# Side-chain replacements in a minibinder against a Chitinophagaceae peptidase-domain protein

The target is a peptidase S24/S26A/S26B/S26C domain-containing protein from Chitinophagaceae, and the sequence used may be a single domain of it. The site is a surface of strands and neighbouring loops, with hydrophobic side chains among polar and charged ones. All structures and binding outcomes reported here are computational predictions, and none comes from an assay.

Target sequence: MESPNQKGLKDLEAVLGKPRSYIDAEDKIPGEQYYWFPNQGNSMNDGTAQSIPAGSLVLGRLLTINSIQDVPLHRPAVFIIDYTGEQFCLLKSACAIKTADNAATGSASPLLCLRSYNPDPGYEDLWVPFRHFNYIFVVERVRLPNGNEFVPVQKEIVR

Starting binder sequence: MKDERVLLALIRRPDRLDFFFDPGRVEVRIEREGDILRADLSTEDGSVSRTIEDDSSDRMLEMIFNFLLQVDLDEETAEER

Computed backbone of the complex, before any changes:
Amino acid sequence: MESPNQKGLKDLEAVLGKPRSYIDAEDKIPGEQYYWFPNQGNSMNDGTAQSIPAGSLVLGRLLTINSIQDVPLHRPAVFIIDYTGEQFCLLKSACAIKTADNAATGSASPLLCLRSYNPDPGYEDLWVPFRHFNYIFVVERVRLPNGNEFVPVQKEIVR
Amino acid sequence: MKDERVLLALIRRPDRLDFFFDPGRVEVRIEREGDILRADLSTEDGSVSRTIEDDSSDRMLEMIFNFLLQVDLDEETAEER
Repeated sequence: MESPNQKGLKDLEAVLGKPRSYIDAEDKIPGEQYYWFPNQGNSMNDGTAQSIPAGSLVLGRLLTINSIQDVPLHRPAVFIIDYTGEQFCLLKSACAIKTADNAATGSASPLLCLRSYNPDPGYEDLWVPFRHFNYIFVVERVRLPNGNEFVPVQKEIVR
Repeated sequence: MKDERVLLALIRRPDRLDFFFDPGRVEVRIEREGDILRADLSTEDGSVSRTIEDDSSDRMLEMIFNFLLQVDLDEETAEER
């Protein structure tokens, strides 16, 4: 199994498919990797001041993740998931960690719960085995379609 | 070209397309008729199936992904007991 830390930037470009998901090169922390990701969907659009509507760009910082406990919770992130030969790029908020059966000896992968801000029933929580995550980017800035920007805050969605 | 990118391309195309996608033990067939996407999902043996219709491609993709995850998780649980 490959961890998110074992893939280089060139592998990431192959997964993202492009220079079109490119970086404004104004790095805020030297040595960190930043990408602007286009957001095409409405899963994080809940009509609040923290909403990320379709047409926004999100500035993601690539995280160094050694275990599921390193995943920041209750804030927007971009998750690159490789599942059964398919790759998914999702903008969600990680909201919970579930270990296998609690009584198990580690026979099943831990699960990370990905939650949408949008309460629409079609945006259900996704419980994804952690072994499928290739890359996780914390969202540090959102650029709205009108050009205005904001910095996301930690926001726990209670369902 | 036979990767996850095919599924995303099918969802975003305006044309009517029939597509089989079999991630592991699930058969996925997606059609677009006008503004509505319809996805027929079934396990290989047909024991679990679902039809989803939605005009939102991102919501459709997430619902398909969720179905695939639930089938795999349910099978892991059943195999344990």

The 81-residue binder initially meets the target mostly through its second helix, with smaller contributions from its first helix and first strand. A script chooses the replacements, and each variant is built from the best design so far and compared with it.

## The middle of the second helix

The variant with E62Y and F65Y is set against the starting design, and its predicted binding is inferior. In the starting binder, Glu62 forms a salt bridge with target Lys92 and rests against target Tyr123. Binder Phe65 sits in a hydrophobic patch formed by the target's Ile81, Tyr83, Phe88, Leu90, Leu126 and Val128. The variant cannot be placed on the target reliably, so its contacts are unknown. Added bulk at 62 or a hydroxyl in the patch could be responsible, but the two are not separated. Neither replacement is kept.

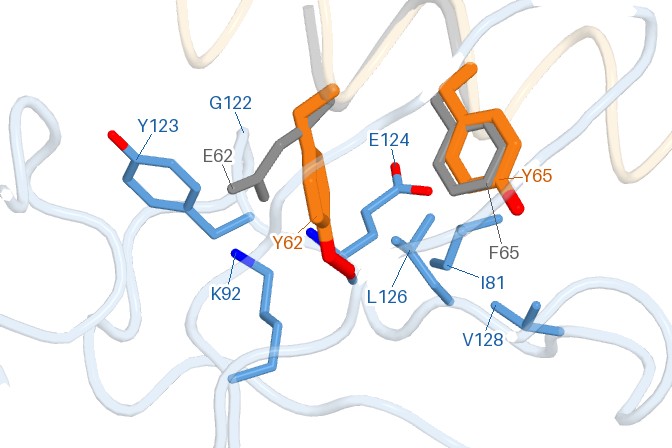
Positions of E62Y and F65Y near target Ile81, Lys92, Tyr123 and Leu126, with old side chains in gray, new ones in orange and target residues in blue. Only one of the repeated predictions is pictured each time, with dashes for its possible hydrogen bonds; the discussion ignores those that don't recur across predictions.

The L68W variant shows poorer predicted binding. Binder Leu68, in the same helix, lies against target Tyr83 and hydrogen-bonds to it through the backbone. With tryptophan, the model again settles on no dependable arrangement. The large indole may be difficult to fit beside Tyr83, although there are no contacts to confirm this. Leu68 stays.

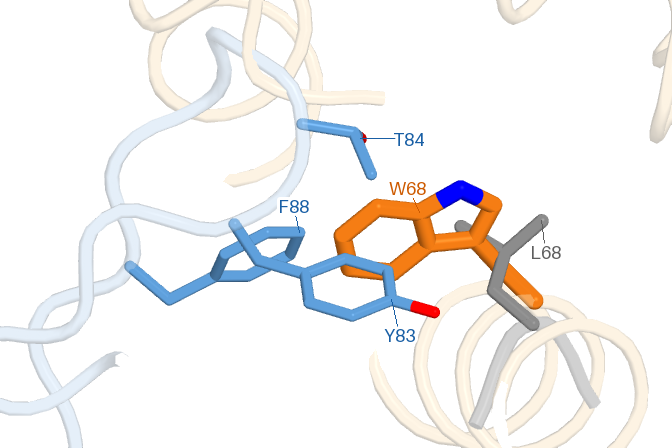
L68W, laid onto the earlier design's pose, with target Tyr83, Thr84 and Phe88.

## The first helix and first strand

If E4Q and P23V go ahead, the starting design is predicted to be outperformed as a binder. Binder Glu4, in the first helix, presses against target Glu86, bringing like charges together. Neutral Gln4 instead hydrogen-bonds to the backbone of target Cys89, and its own backbone pairs with that of target Gln87. In the binder's first strand, Pro23 only grazes target Thr84, whereas Val23 rests against Glu86.

The pose shifts, and binder Met1 and Lys2 pick up contacts along the same stretch of the target. Relief of charge repulsion is a plausible contributor, but neither replacement can take the credit alone. Both are carried forward.

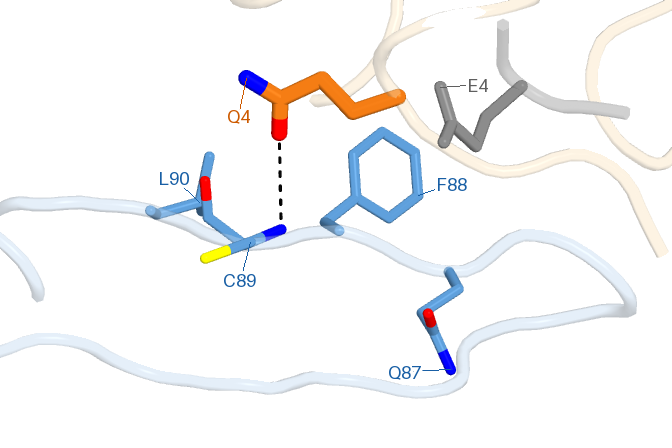
E4Q beside target Gln87, Phe88, Cys89 and Leu90, with the old binder laid onto the new pose.

## The second helix, from the loop contacts to the hydrophobic patch

With M63N, predicted binding deteriorates relative to the best design so far. Binder Met63 lies against Gly122 in a target loop, and Asn63 exchanges this packing for a hydrogen bond to the glycine backbone. Elsewhere, binder Arg50 gains a salt bridge with target Glu124, while binder Met1 loses contacts. Glycine leaves the backbone exposed, and covering it with a flexible nonpolar chain may be worth more than a hydrogen bond that competes with water. Met63 is retained.

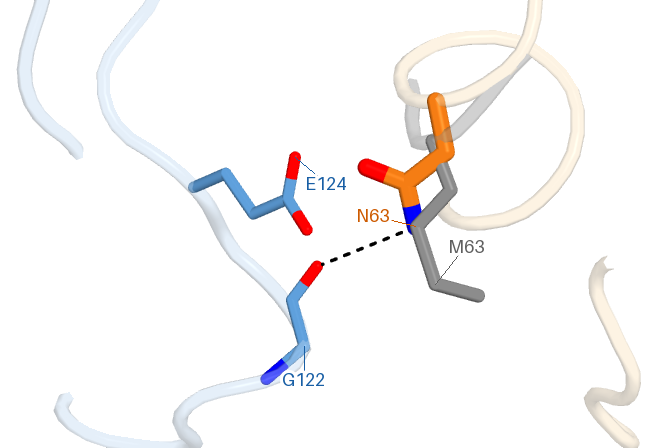
M63N with target Gly122 and Glu124.

Under E62N, binding to the target is predicted to be better. The binder gives up the salt bridge from Glu62 to target Lys92, but Asn62 still hydrogen-bonds to that lysine. It also keeps the contact with target Tyr123, reaches target Leu126 and hydrogen-bonds to the backbone of target Glu124. The salt bridge from binder Arg50 appears here too, and binder Met1 again loses contacts. A short neutral amide probably suits a position flanked by both a lysine and acidic residues, since it can donate and accept hydrogen bonds without adding charge. E62N is carried forward.

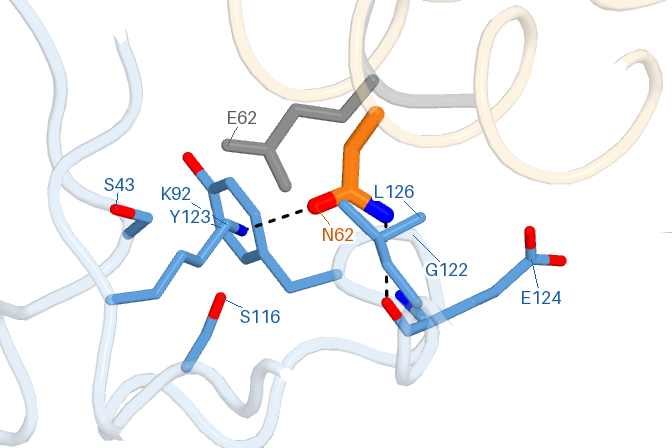
E62N among target Lys92, Tyr123, Glu124 and Leu126.

The variant with L7M and D72W is compared with the best design so far, and its modelled binding is inferior. In the binder's first helix, Met7 touches target Phe88 just as Leu7 does. In the second helix, Asp72 hydrogen-bonds to target Tyr83, whereas Trp72 bonds to it through the backbone and lies against both Tyr83 and target Thr84. Binder Arg50 loses its salt bridge, and binder Arg59 packs less against target Asp120. The broader contact at 72 evidently does not ensure a gain, though the cost cannot be assigned to either replacement. Both are dropped.

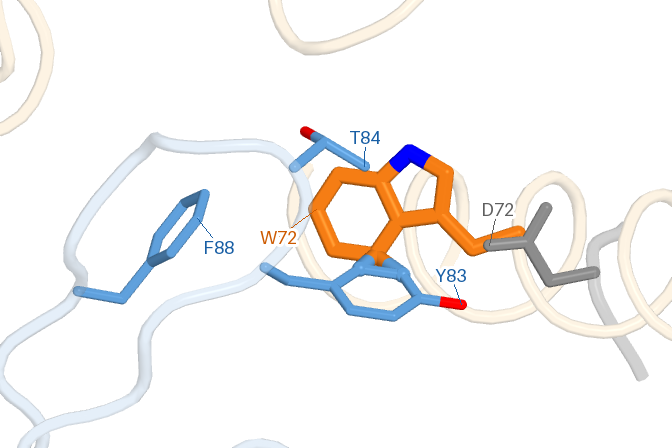
D72W with target Tyr83, Thr84 and Phe88.

The variant combining N66V and L68Y shows much poorer predicted binding. Binder Asn66 hydrogen-bonds to target Glu124 and touches target Leu126. Valine has no polar side-chain group and keeps only a packing contact with Glu124. Binder Tyr68 still meets target Tyr83 but lacks the backbone hydrogen bond of Leu68, and binder Phe65 loses touch with target Ile81. The missing hydrogen bonds and a disturbed fit in the patch may both matter. This result and that of L68W are consistent with a poor fit for aromatic rings at 68. Neither replacement is kept.

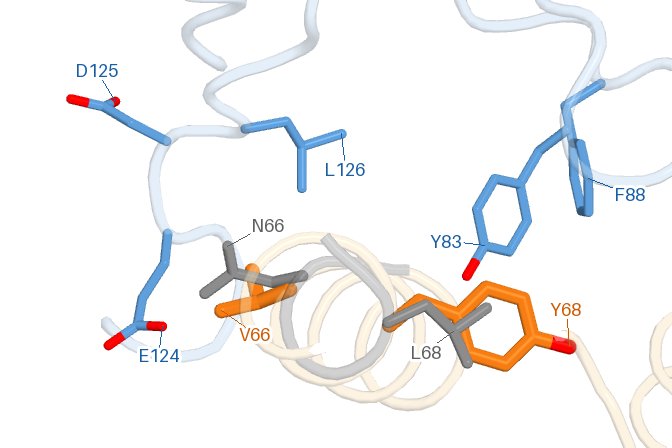
N66V and L68Y with target Tyr83, Phe88, Glu124 and Leu126.

If R59N goes ahead, the best design so far is expected to remain the better binder by a wide margin. Arg59, near the start of the binder's second helix, forms a salt bridge with target Asp120 and lies along target Gly122 and Tyr123. The variant adopts a different pose, in which Asn59 hydrogen-bonds to target Tyr123 and the backbone of target Asn42. Arginine's reach and positive charge appear to hold this end of the helix against the acidic loop, and asparagine offers neither. Arg59 stays.

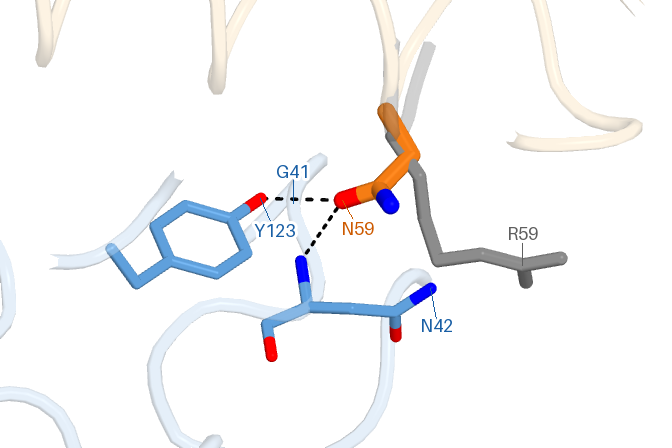
R59N near target Gly41, Asn42 and Tyr123, with the old binder laid onto the new pose.

With F65W, predicted binding deteriorates sharply. Binder Phe65 touches the whole hydrophobic patch, while Trp65 keeps the target's Tyr83, Phe88 and Leu126 but loses Ile81, Leu90 and Val128. Nearby, binder Asn66 trades its hydrogen bond to target Glu124 for one to the backbone of target Asp125. The larger ring thus reaches less of the patch, which suggests that it cannot seat as deeply. As a lone replacement, it shows that position 65 itself is sensitive. Phe65 is retained.

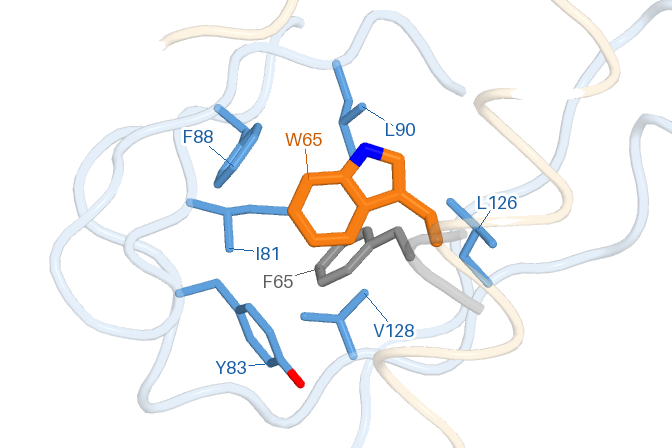
F65W with target Ile81, Tyr83, Phe88, Leu90, Leu126 and Val128.

Under F65E and L73F together, computed binding is far worse. Of the hydrophobic patch, binder Glu65 touches only target Phe88, and the pose is different. Binder Leu73, further along the helix, has only marginal contact with target Leu111 and Trp127, whereas Phe73 lies against the target's Tyr83, Val128, Pro129 and His132. A carboxylate is costly to bury among nonpolar groups, so F65E is the likelier cause, but L73F is not tested alone. Both are discarded.

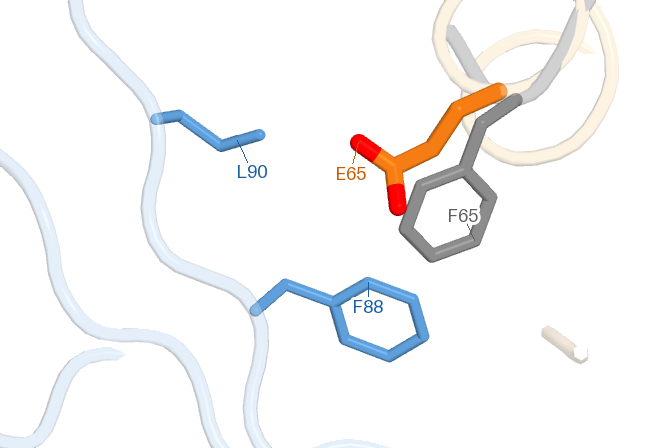
F65E beside target Phe88 and Leu90, with the old binder laid onto the new pose.

## The first helix

The D3L variant is set against the best design so far, and its predicted binding is superior. Binder Asp3 makes only glancing contact with target Glu86. Leu3 lies against both Glu86 and target Phe88, and its backbone hydrogen-bonds to Glu86. Binder Met1 regains its contact with target Gln87, and binder Gln4 its hydrogen bond to the backbone of target Cys89. Removing a negative charge near Glu86 while offering nonpolar surface to Phe88 probably lets the start of the helix settle closer. D3L is carried forward.

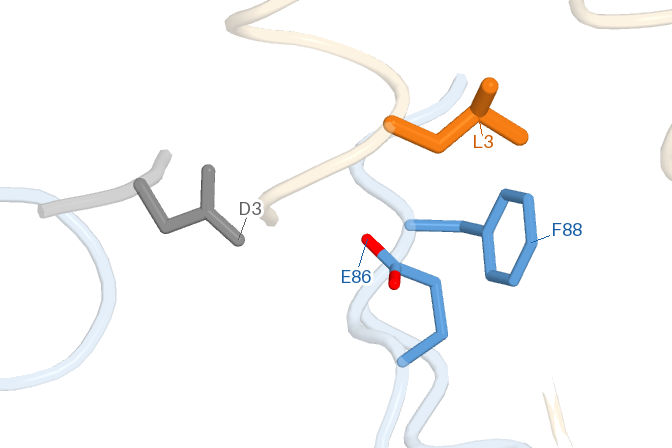
D3L with target Glu86 and Phe88, with the old binder laid onto the new pose.

The variant with L3K and Q4E shows poorer modelled binding. Binder Lys3 and Glu4 only brush target Glu86. The contacts of Leu3 with Glu86 and target Phe88 disappear, as does the hydrogen bond from Gln4 to target Cys89, and binder Met1 and Lys2 also lose contacts. Lysine forms no salt bridge with Glu86 despite its complementary charge. The result fits a preference for uncharged side chains here, without apportioning the loss between the positions. Leu3 and Gln4 stay.

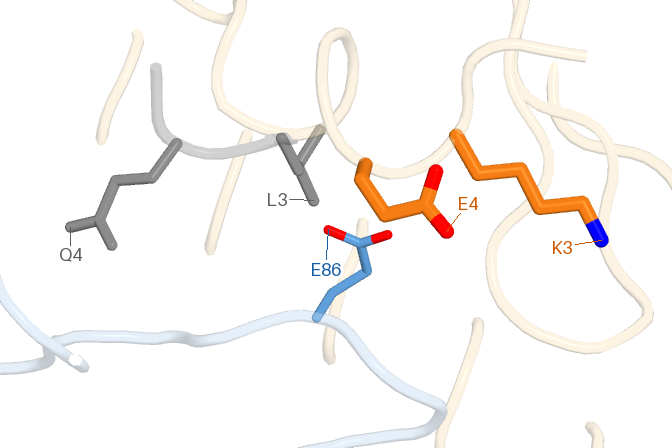
L3K and Q4E near target Glu86, with the old binder laid onto the new pose.

If L10E goes ahead, the best design so far is predicted to be outperformed. Position 10 lies further along the binder's first helix, and neither leucine nor glutamate makes a persistent contact with the target. The contacts therefore do not explain the gain. L10E is carried forward.

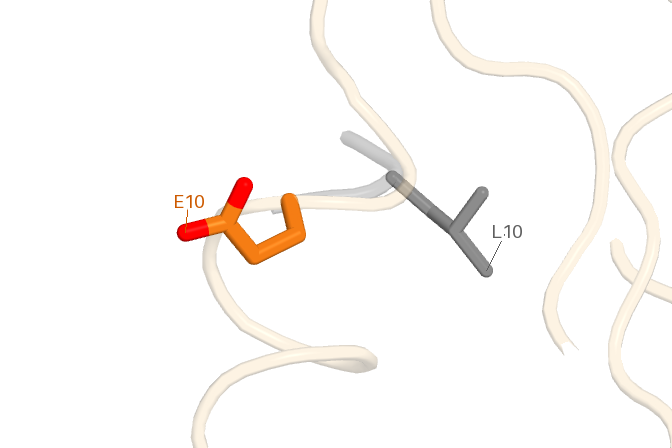
L10E, with no target residue close enough to be drawn.

With Q4L, predicted binding deteriorates. Binder Gln4 hydrogen-bonds to the backbone of target Cys89, whereas Leu4 has no lasting contact with the target. Leucine is as uncharged as glutamine, so avoiding repulsion from target Glu86 seems to be only part of the requirement. The amide's ability to bond to an exposed strand backbone probably matters as well. Gln4 is retained.

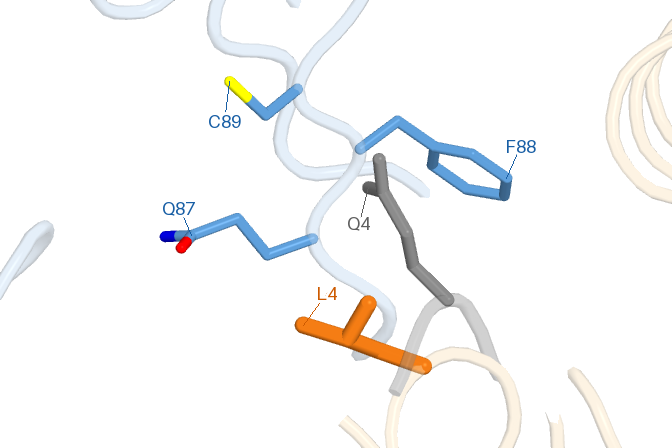
Q4L with target Gln87, Phe88 and Cys89.

## The rim of the site and the hydrophobic patch

Under E80Q, predicted binding is essentially unaffected. Binder Glu80, at the far end of the second helix, skims the target loop of Gly106, Ser107 and Ala108, and Gln80 likewise skims Gly106 and Ser107. These small, uncharged residues presumably do little to distinguish an acid from an amide. The replacement is not adopted.

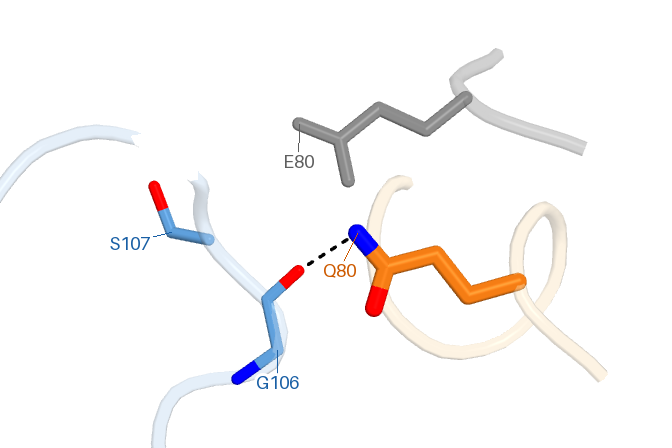
E80Q near target Gly106 and Ser107, with the old binder laid onto the new pose.

The variant with R5V and F65L is compared with the best design so far, and its computed binding is far inferior. Position 5, in the binder's first helix, has no stable target contact as either arginine or valine. Binder Leu65 keeps the target's Phe88, Leu90 and Leu126 but no longer reaches Ile81, Tyr83 or Val128. Binder Met1, Lys2 and Val23 also lose contacts. Leucine probably underfills the patch, although an indirect effect of R5V is not excluded. Neither replacement is kept.

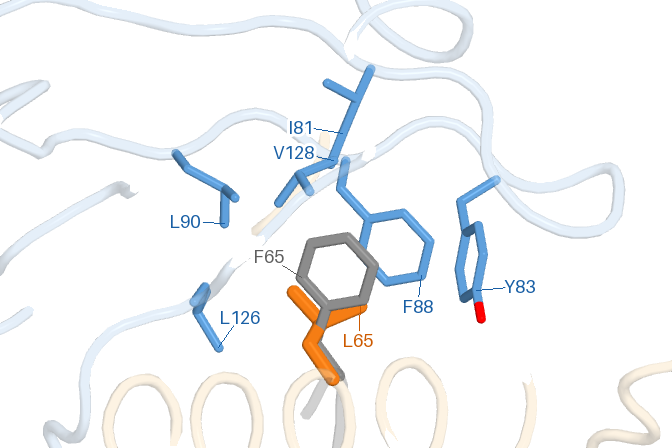
F65L with target Ile81, Tyr83, Phe88, Leu90, Leu126 and Val128.

The variant combining Q4L and L69F shows much poorer predicted binding. Binder Leu4 now touches target Phe88 but again lacks the hydrogen bond to target Cys89. Binder Leu69, a helical turn beyond Phe65, lies against the target's Tyr83, Leu126 and Val128. Phe69 loses Leu126 and reaches target Ile81 and His132 instead, while binder Lys2 and Leu3 lose their backbone hydrogen bonds to target Glu86. Because Q4L alone incurs a smaller loss, the ring at 69 probably adds to the cost, perhaps by altering how the helix sits. Both are dropped.

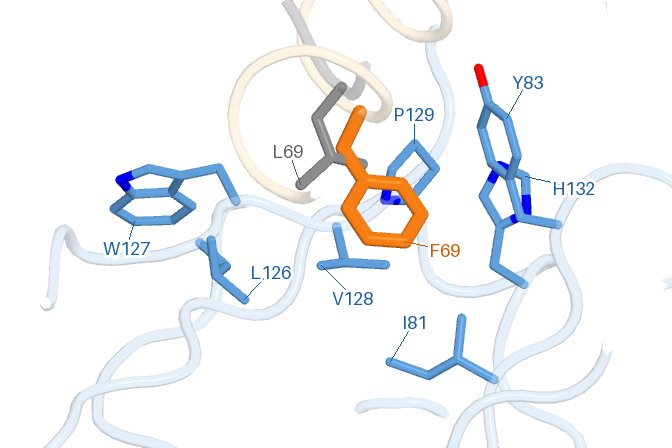
L69F among target Ile81, Tyr83, Leu126, Val128 and His132.

## The resulting interface

The best design overall carries D3L, E4Q, L10E, P23V and E62N. It is predicted to bind far better than the starting design, and its interface is modelled with confidence.

Final binder sequence: MKLQRVLLAEIRRPDRLDFFFDVGRVEVRIEREGDILRADLSTEDGSVSRTIEDDSSDRMLNMIFNFLLQVDLDEETAEER

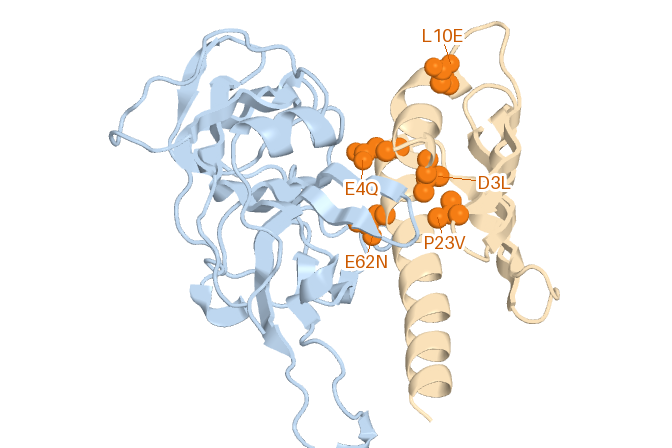
The whole final complex, with the target in pale blue, the binder in pale orange and the side chains that differ from the start as orange spheres.

## What the target wants from a binder

At the centre of the site, the predictions favor a closely fitted hydrophobic group. Binder Phe65 spans the patch formed by the target's Ile81, Tyr83, Phe88, Leu90, Leu126 and Val128, flanked by binder Leu61 and Leu69. Every variant that alters position 65 has poorer predicted binding, though only tryptophan is tested alone.

Along the target loop from Asp120 to Glu124, the predictions favor a long, positive arginine at binder position 59, a neutral asparagine at 62 and methionine over asparagine at 63. Binder Asn66 hydrogen-bonds to Glu124. The design also retains the hydrogen bonds of its Asp58 and Asp72 to target Tyr123 and Tyr83, respectively, and the salt bridge from its Glu76 to target Arg131, but none of these residues is varied alone.

Against the target strand from Glu86 to Cys89, the predictions favor uncharged binder residues: a nonpolar leucine at 3 and a hydrogen-bonding glutamine at 4, accompanied by valine at 23. Glutamate at 10 is also favored, for reasons the contacts do not reveal.

The predictions argue against acidic side chains near target Glu86, against changing the size or polarity of binder Phe65, and against bulky aromatics at binder position 68. Added rings at 69, 72 and 73 are also suspect, although they appear only alongside other replacements.